Substitutions in a minibinder against a bacterial DUF2314 domain-containing protein

The starting design is an 87-residue, largely helical minibinder that lies across a bacterial DUF2314 domain-containing protein. All structures and binding outcomes below come from prediction, not measurement.

Target sequence: MLSSAVARNDAFPDTFKIPSKERRSSLERGEAVQLLFDIETREAGKLIDRGIDRMWVIVIAVLPRGYQGVLDSDPGTAENLKLFRGDLIEFGPDHICKVDQPPEEFLKKEYGEYFQ

Starting design: NATKKAIKKLKKLFKKIQEIFETSINEVLNKPHDKVVVATKKAIKNGAPVKQLKSFIKTAKAILKEAKKTAKKPYSPYDEYKKKAAQ

Computed backbone of the complex, before any changes:
């Protein structure tokens, strides 16, 4: 349930900033991005909350039109049974709202199955 | 100076709201937040009276109060690593 960071930046330019198109289009394996996950919280089937969770995803592959990454977060609701830390997420440059570079030791410790 | 105090208070409130939204964005509050930030910038540029700035403070406080009620912080090993490295 990824939402567009570009669309949100367009709608709220003074309060929601994103990296340049060049930066978002030039990521490499091992970089981290924040993506926007549209999360609904329900209790007994009744919608009680809806929001956008900004969760880190570690890039593990660069694809022809985007990226594949591993989810570095557990969503903050017990009712969300469809997203788990370690899930593989495919996304594009337009989904990215933040970029960072984790140290190699973090990548090896937490995501050693992908990083040596 | 009452004007300078009101501006300083607004900037602090906006920073607190922004920090909450850096982790989880409340869809209901996005538009009111953006509107009061934009209105505040215009009012400061145009030399707004203190009464108008105090009205924006009331609005920003209401937004912050609501944002805190629904704030979430998903567990993230990377966020925890950064937090420990900063200590």
């Amino acid at each position: 349930m990824l939402s567009s960071a570009v669309a949100r930046n367009d709608a709220f330019p003074d309060t929601f900033k994103i990296p340049s198109k060049e930066r978002r289009s030039s990521l490499e394996r091992g970089e981290a991005v924040q993506l926007l996950f549209d999360i609904e919280t329900r209790e007994a089937g009744k919608l009680i909350d809806r929001g956008i969770d900004r969760m880190w995803v570690i890039v593990i592959a660069v694809l022809p039109r985007g990226y594949q990454g591993v989810l570095d977060s557990d969503p903050g609701t017990a009712e969300n049974l469809k997203l788990f830390r370690g899930d593989l997420i495919e996304f594009g440059p337009d989904h990215i709202c933040k970029v960072d570079q984790p140290p190699e030791e973090f990548l090896k410790k937490e995501y050693g199955e992908y990083f040596q | 100076n009452a004007t300078k105090k009101a501006i300083k208070k607004l900037k602090k409130l906006f920073k607190k709201i922004q920090e909450i939204f850096e982790t989880s964005i409340n869809e209901v509050l996005n538009k009111p937040h953006d509107k009061v930030v934009v209105a505040t910038k215009k009012a400061i540029k145009n030399g707004a009276p203190v009464k108008q700035l105090k009205s924006f403070i009331k609005t920003a406080k209401a937004i912050l109060k609501e944002a805190k009620k629904t704030a979430k912080k998903p567990y993230s090993p990377y966020d925890e690593y950064k937090k420990k490295a900063a200590q």

The binder meets the target in three places. Centrally, binder Thr23 and Ile25 pair through their backbones with the target strand carrying Ile52 and Arg54, flanked by salt bridges from binder Glu22 and Glu27 to target Arg54 and Arg8. The binder's second helix runs along the target's Phe12–Phe16 loop. Its last helix rests against target Trp56, Asp72, Asp100 and Phe106. Each step alters the baseline, the best design so far, and all substitutions are in the binder.

Step 1. Introducing Glu27Arg lowers predicted affinity. Glu27, in the second helix, forms a salt bridge with target Arg8 and touches target Ile52. The variant cannot be placed reliably, but reversing the charge would plausibly turn that attraction into repulsion. The starting design remains the baseline.

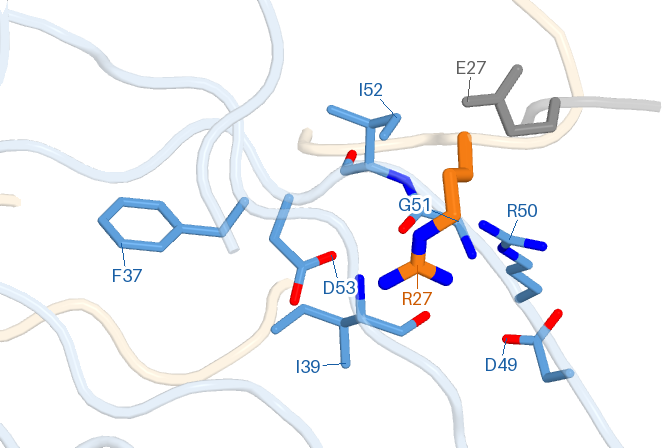
Glu27Arg laid onto the earlier pose near target Asp49, Arg50, Ile52 and Asp53, with the old side chain gray, the new one orange and target residues blue. These views use one predicted model apiece and draw its polar contacts as dashes; some don't hold up in repeat predictions, and the text doesn't count them.

Step 2. Predicted binding with Lys11Glu + Asp34His improves greatly. Position 11, in the first helix, makes no consistent contact in either form. Asp34, in the second helix, touches target Phe12 and hydrogen-bonds to Thr15, but sits near the like-charged target Asp14. His34 lies against the whole Phe12–Thr15 stretch. Replacing a repelled charge with a ring is a likely explanation, although neither substitution is tested alone. Both enter the baseline.

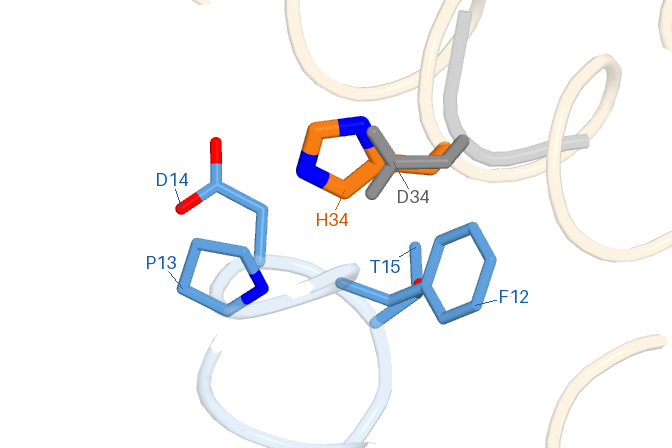
Asp34His with target Phe12, Pro13, Asp14 and Thr15.

Step 3. According to the prediction, Val37Ala + Lys72Leu makes the binder much worse at holding the target. Val37, in the second helix, rests on target Thr15, while the loop residue Lys72 only grazes target Ile39, Thr41, Asp49 and Asp53. No dependable complex emerges. Either a smaller side chain at 37 or the loss of a positive charge near two aspartates could be responsible. Neither is kept.

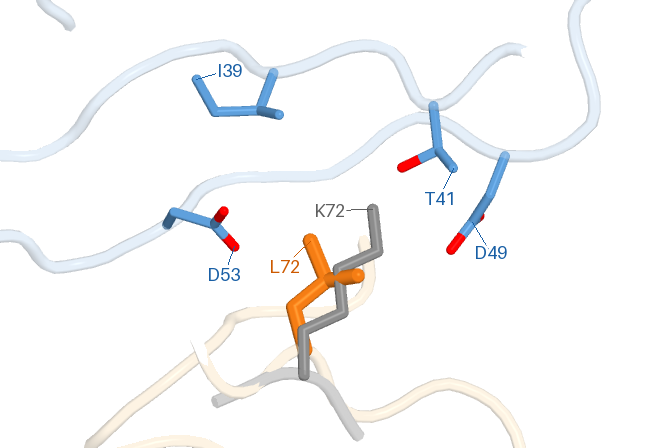
Lys72Leu with target Ile39, Thr41, Asp49 and Asp53.

Step 4. On this prediction, Pro77Glu + Lys82Leu would make binding much weaker. Pro77, in the last helix, nestles among target Asp72, Arg85, Phe106 and Glu110. Glu77 gains a salt bridge to Arg85 but brings its charge close to Glu110. Position 82, in the same helix, is marginal to the interface in both forms. Elsewhere, binder Glu22 loses its salt bridge and His34 its contact with target Thr15. The new ion pair apparently cannot offset these changes, and both substitutions are dropped.

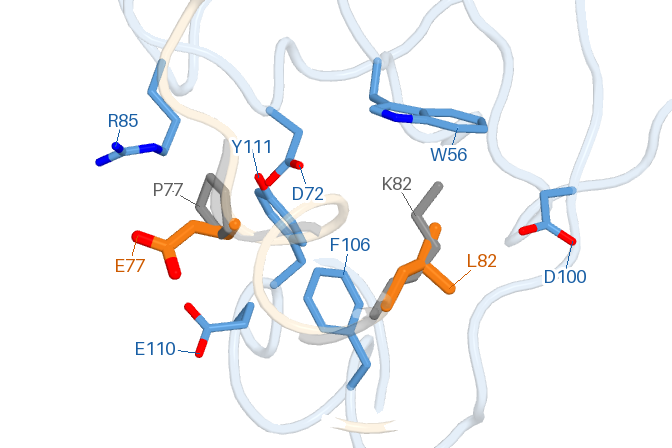
Pro77Glu + Lys82Leu with target Trp56, Asp72, Arg85, Asp100, Phe106 and Glu110.

Step 5. Modelled binding by the Glu22Leu variant falls far behind the baseline. Glu22, in the first helix, pairs with target Arg54, which leucine cannot do. The variant's placement is uncertain, so the missing salt bridge is an inferred cause. Glu22 stays.

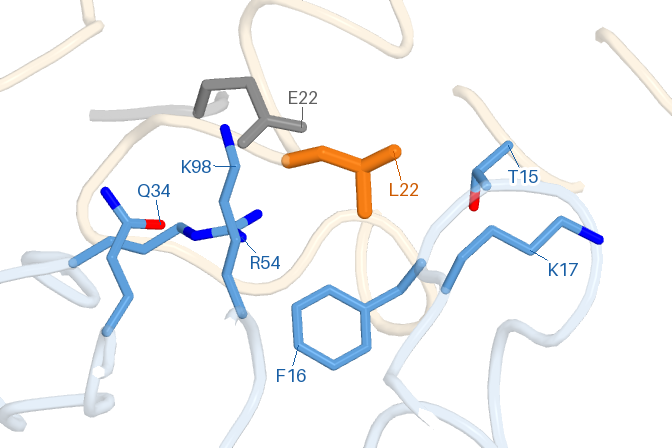
Glu22Leu laid onto the earlier pose near target Phe16, Gln34, Arg54 and Lys98.

Step 6. Introducing Lys31Phe reduces predicted affinity. Lys31, in the second helix, only brushes target Phe12, whereas Phe31 packs against it. Binder Ile25 also gains contact with target Arg8, but His34 loses contact with target Thr15. The added aromatic contact may come at the expense of the helix's fit along the loop. Lys31 is retained.

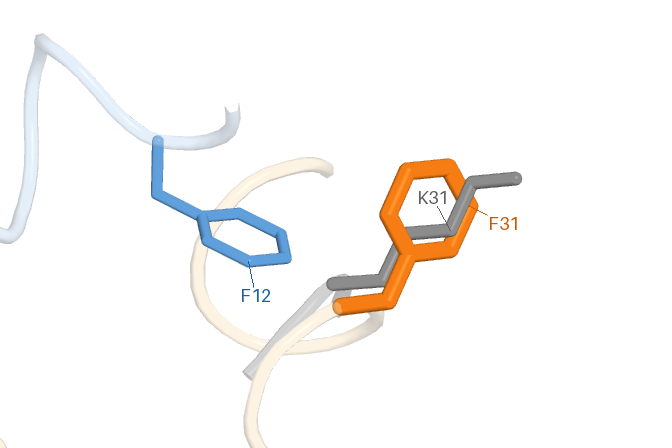
Lys31Phe with target Phe12.

Step 7. Computed binding with Val37Ile + Lys82Met worsens sharply. Ile37 touches target Thr15 as valine does, while Met82 gives up lysine's faint contact with target Trp56 and Asp100. Binder Ile25 reaches target Arg8, but His34 loses target Asp14 and Thr15, and Val38 loses Asp14. The larger isoleucine may push the helix off the loop, though its effect cannot be separated from that of Met82. The baseline is unchanged.

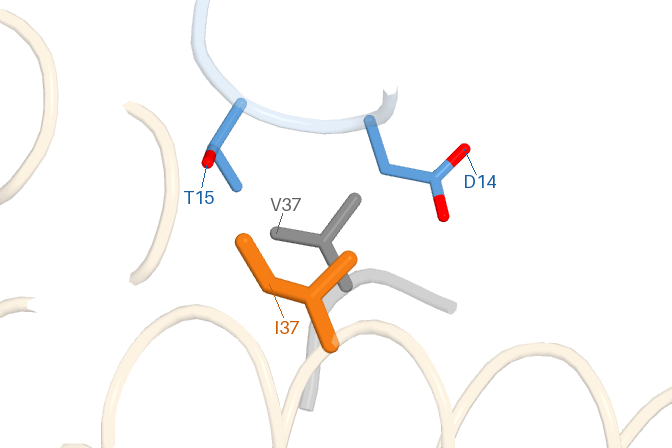
Val37Ile with target Asp14 and Thr15.

Step 8. The prediction is that Tyr78Asn leaves the binder far less able to hold the target. Tyr78, in the last helix, sits against target Trp56, Asp100, Pro102 and Phe106. It hydrogen-bonds to Asp100 and, through its backbone, to target Asp72. Asparagine is probably too small to fill this site, and the model finds no convincing arrangement for the variant. It is discarded.

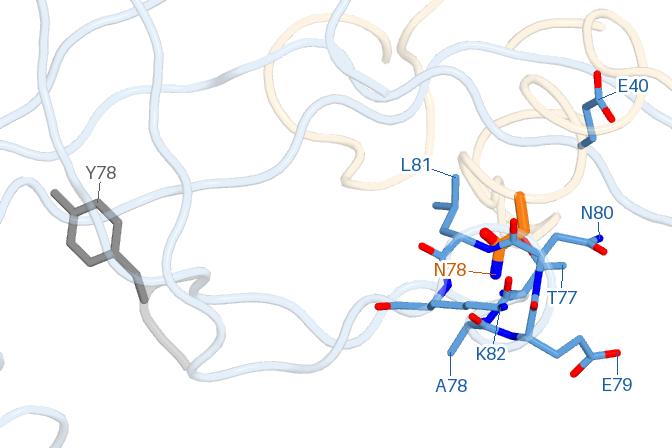
Tyr78Asn laid onto the earlier pose near target Glu40 and Thr77–Lys82.

Step 9. Tyr78Phe would, as modelled, make binding much weaker. Phenylalanine keeps the ring and removes only the hydroxyl, yet this complex is also unresolved. Together with step 8, this suggests that the site needs both the ring's bulk and the hydrogen bond to target Asp100. Tyr78 stays.

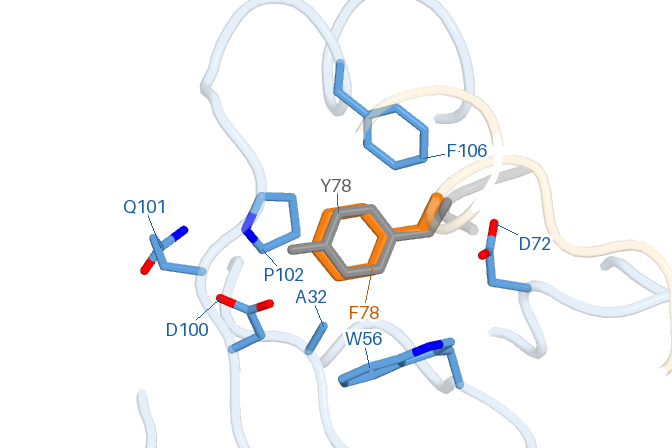
Tyr78Phe with target Trp56, Asp72, Asp100, Pro102 and Phe106.

Step 10. Predicted binding by the Glu22Thr variant trails the baseline by a wide margin. The salt bridge to target Arg54 gives way to glancing contacts with target Arg8, Phe12, Phe16 and Arg54. Binder Gln18 and His34 also lose contacts with target Thr15. A short polar side chain seems no replacement for the carboxylate, and it is not adopted.

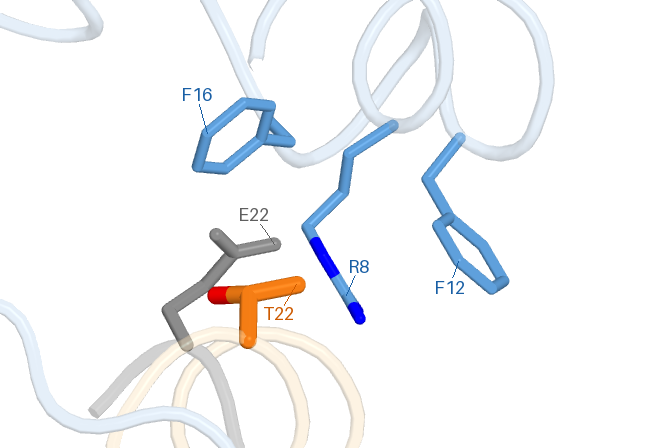
Glu22Thr, with the old binder laid onto the new pose, near target Arg8, Phe12 and Phe16.

Step 11. Introducing Ile25Met + Val38Lys + Lys82Pro greatly lowers expected affinity. Ile25, in the binder's strand, lies against target Phe16, Ile52 and Arg54, and Val38, in the second helix, touches target Asp14. The variant has no trustworthy placement. Methionine favors a strand less than isoleucine does, and proline at the peripheral position 82 could disrupt the last helix, but no single cause can be assigned. None of the three is kept.

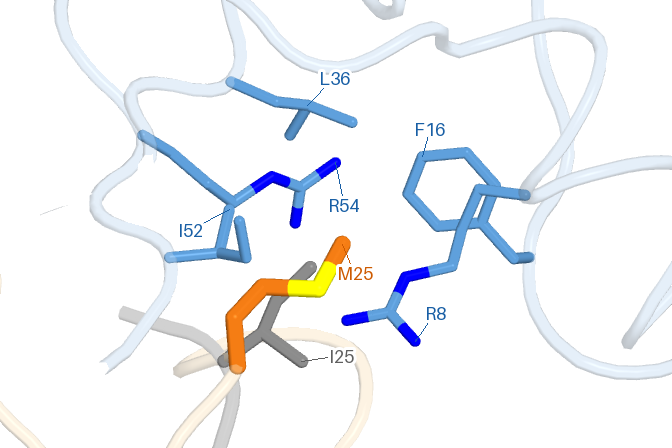
Ile25Met with target Arg8, Phe16, Leu36, Ile52 and Arg54.

Step 12. Modelled binding with His34Tyr + Tyr78Arg worsens markedly. His34 lines the target's Phe12–Thr15 stretch, and Tyr78 fills the site beside target Trp56. The new contacts cannot be determined. Losing Tyr78 could be enough, given steps 8 and 9, so this says little about tyrosine at 34. The baseline stands.

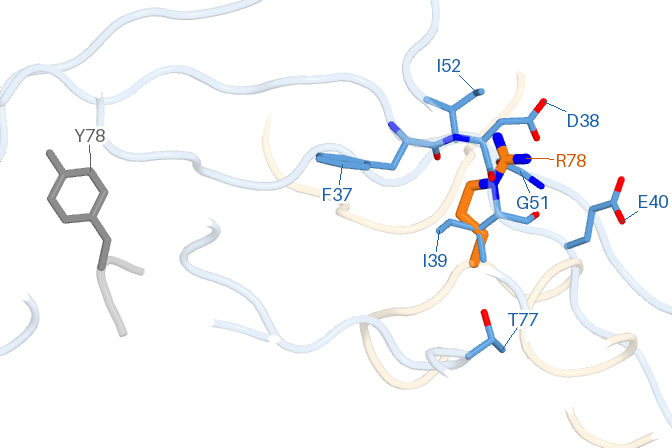
Tyr78Arg laid onto the earlier pose near target Phe37–Glu40, Gly51 and Ile52.

Step 13. According to the prediction, Phe21Met + Lys82Ala makes the binder much poorer at holding the target. Phe21, in the first helix, only skims target Arg54, and Lys82 is just as lightly engaged with target Trp56 and Asp100. The variant is not placed with confidence, and these slight contacts do not explain so large a loss. Both are set aside.

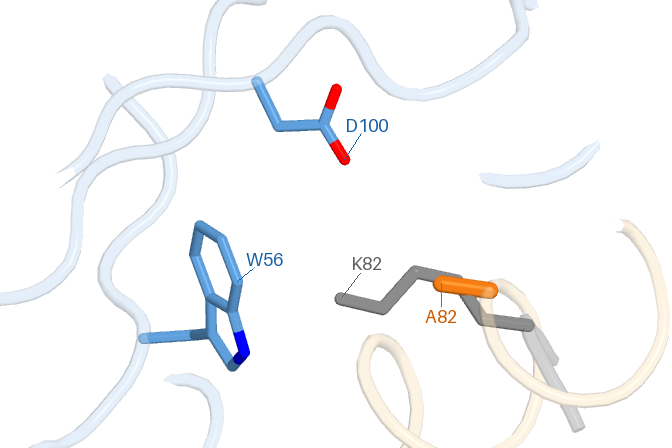
Lys82Ala with target Trp56 and Asp100.

Step 14. On this prediction, Asn30Tyr + His33Tyr + Tyr75Lys would make binding stronger. In the second helix, Asn30 touches only target Phe12, whereas Tyr30 also reaches Thr15 and hydrogen-bonds to its side chain and backbone. Tyr33 preserves histidine's contact with Thr15. The loop residue Lys75 keeps a backbone hydrogen bond to target Asp74 and now rests against it, a suitable neighbor for a positive charge. Binder His34 gains a hydrogen bond to Thr15 and Ile25 reaches target Arg8, while Pro77 loses target Glu110. Fuller coverage of the target loop may contribute, but the gain belongs to all three jointly, and they join the baseline.

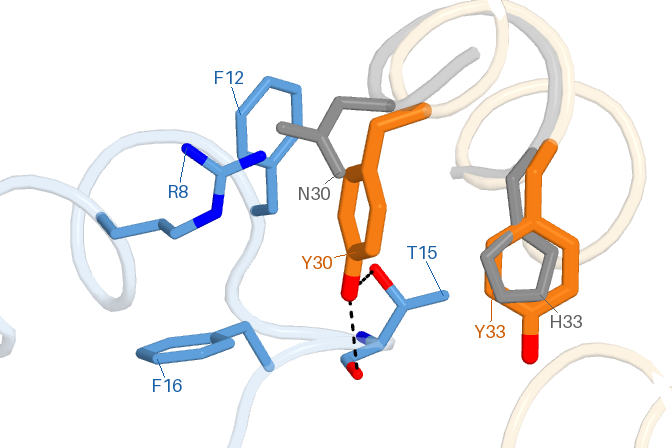
Asn30Tyr + His33Tyr with target Arg8, Phe12, Thr15 and Phe16.

Step 15. Computed binding by the Pro32Ala variant surpasses that of the baseline. Neither residue contacts the target consistently. Alanine suits a helix better than proline, so it may let the second helix and adjoining strand settle differently. New hydrogen bonds link binder Glu22, Asn26 and Glu27 to target Gln34, Asp49 and Arg50, respectively. Binder Ser24 loses its bond to target Asp53, and Glu27 leaves target Ile52. Ala32 is carried forward.

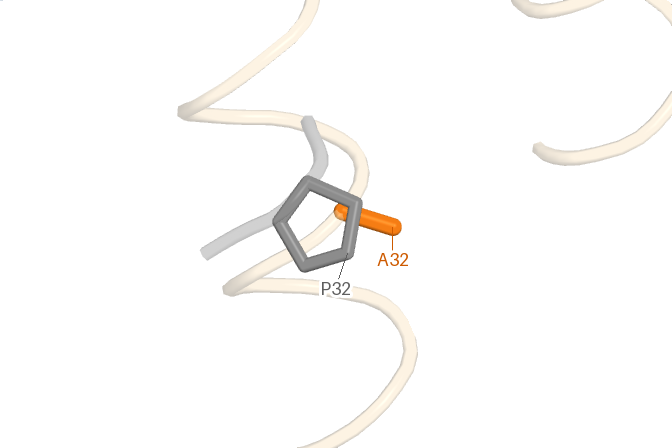
Pro32Ala, with no target residue close enough to be drawn.

Step 16. Introducing Tyr81Phe keeps predicted affinity about the same. In the last helix, both rings lie against target Pro103 and Phe106, and phenylalanine also touches target Glu105. The hydroxyl appears dispensable here, unlike that of binder Tyr78. With no clear gain, Tyr81 remains.

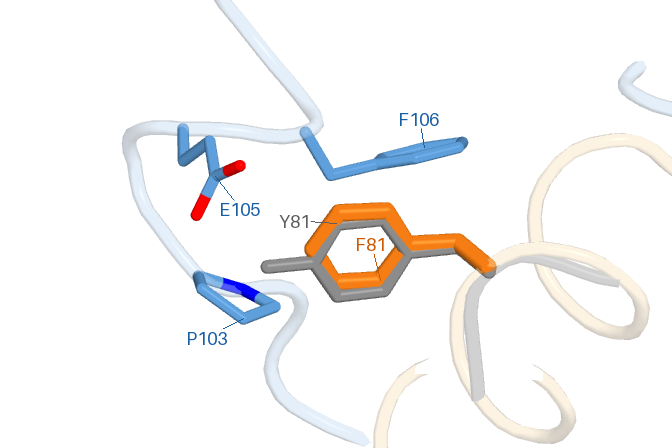
Tyr81Phe with target Pro103, Glu105 and Phe106.

Step 17. Predicted binding with Glu22Trp worsens greatly. In the current baseline, Glu22 forms salt bridges with target Arg54 and Lys98 and a backbone hydrogen bond to target Gln34. Trp22 makes only a backbone hydrogen bond to Arg54. Leucine, threonine and tryptophan differ widely in size and polarity, so their shared lack of negative charge is the simplest explanation. Glu22 is kept.

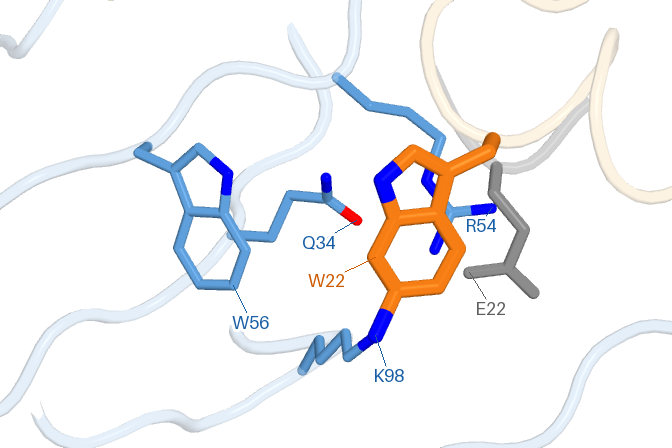
Glu22Trp with target Gln34, Arg54, Trp56 and Lys98.

The best design is the baseline from step 15, carrying Lys11Glu + Asn30Tyr + Pro32Ala + His33Tyr + Asp34His + Tyr75Lys. It is predicted to bind far better than the starting design, and its interface is modelled with confidence.

Final design: NATKKAIKKLEKLFKKIQEIFETSINEVLYKAYHKVVVATKKAIKNGAPVKQLKSFIKTAKAILKEAKKTAKKPKSPYDEYKKKAAQ

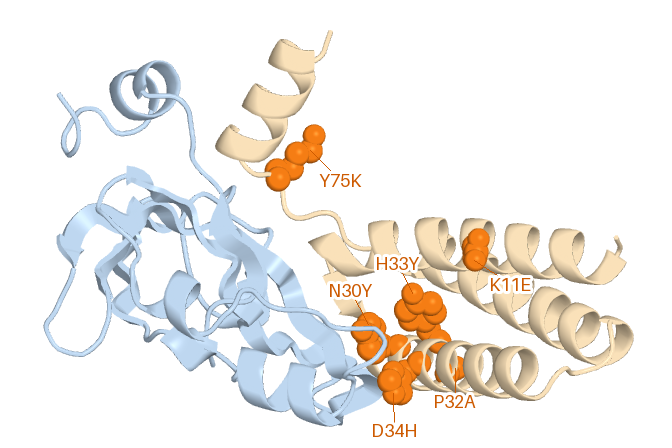
The final complex, with the target pale blue, the binder pale orange and side chains that differ from the start shown as orange spheres.

The predictions favor a binder that pairs with the target's Arg50–Arg54 strand and places acidic side chains on either side: Glu22 toward target Arg54 and Lys98, and Glu27 toward target Arg8. Along the target's Phe12–Phe16 loop, they favor polar rings at binder positions 30, 33 and 34, with valine retained at 37, although this evidence comes from combined substitutions. The second helix does better with alanine than proline at 32. The last helix appears to need tyrosine at 78, with its hydroxyl toward target Asp100, while either tyrosine or phenylalanine serves at 81.

The predictions argue against removing the charge at binder position 22, reversing it at 27, placing phenylalanine at 31 or replacing Tyr78. More tentatively, they disfavor acidic side chains beside target Asp14 or Glu110. Every variant that replaces binder Lys82 does much worse, but each carries other substitutions, so its role remains open.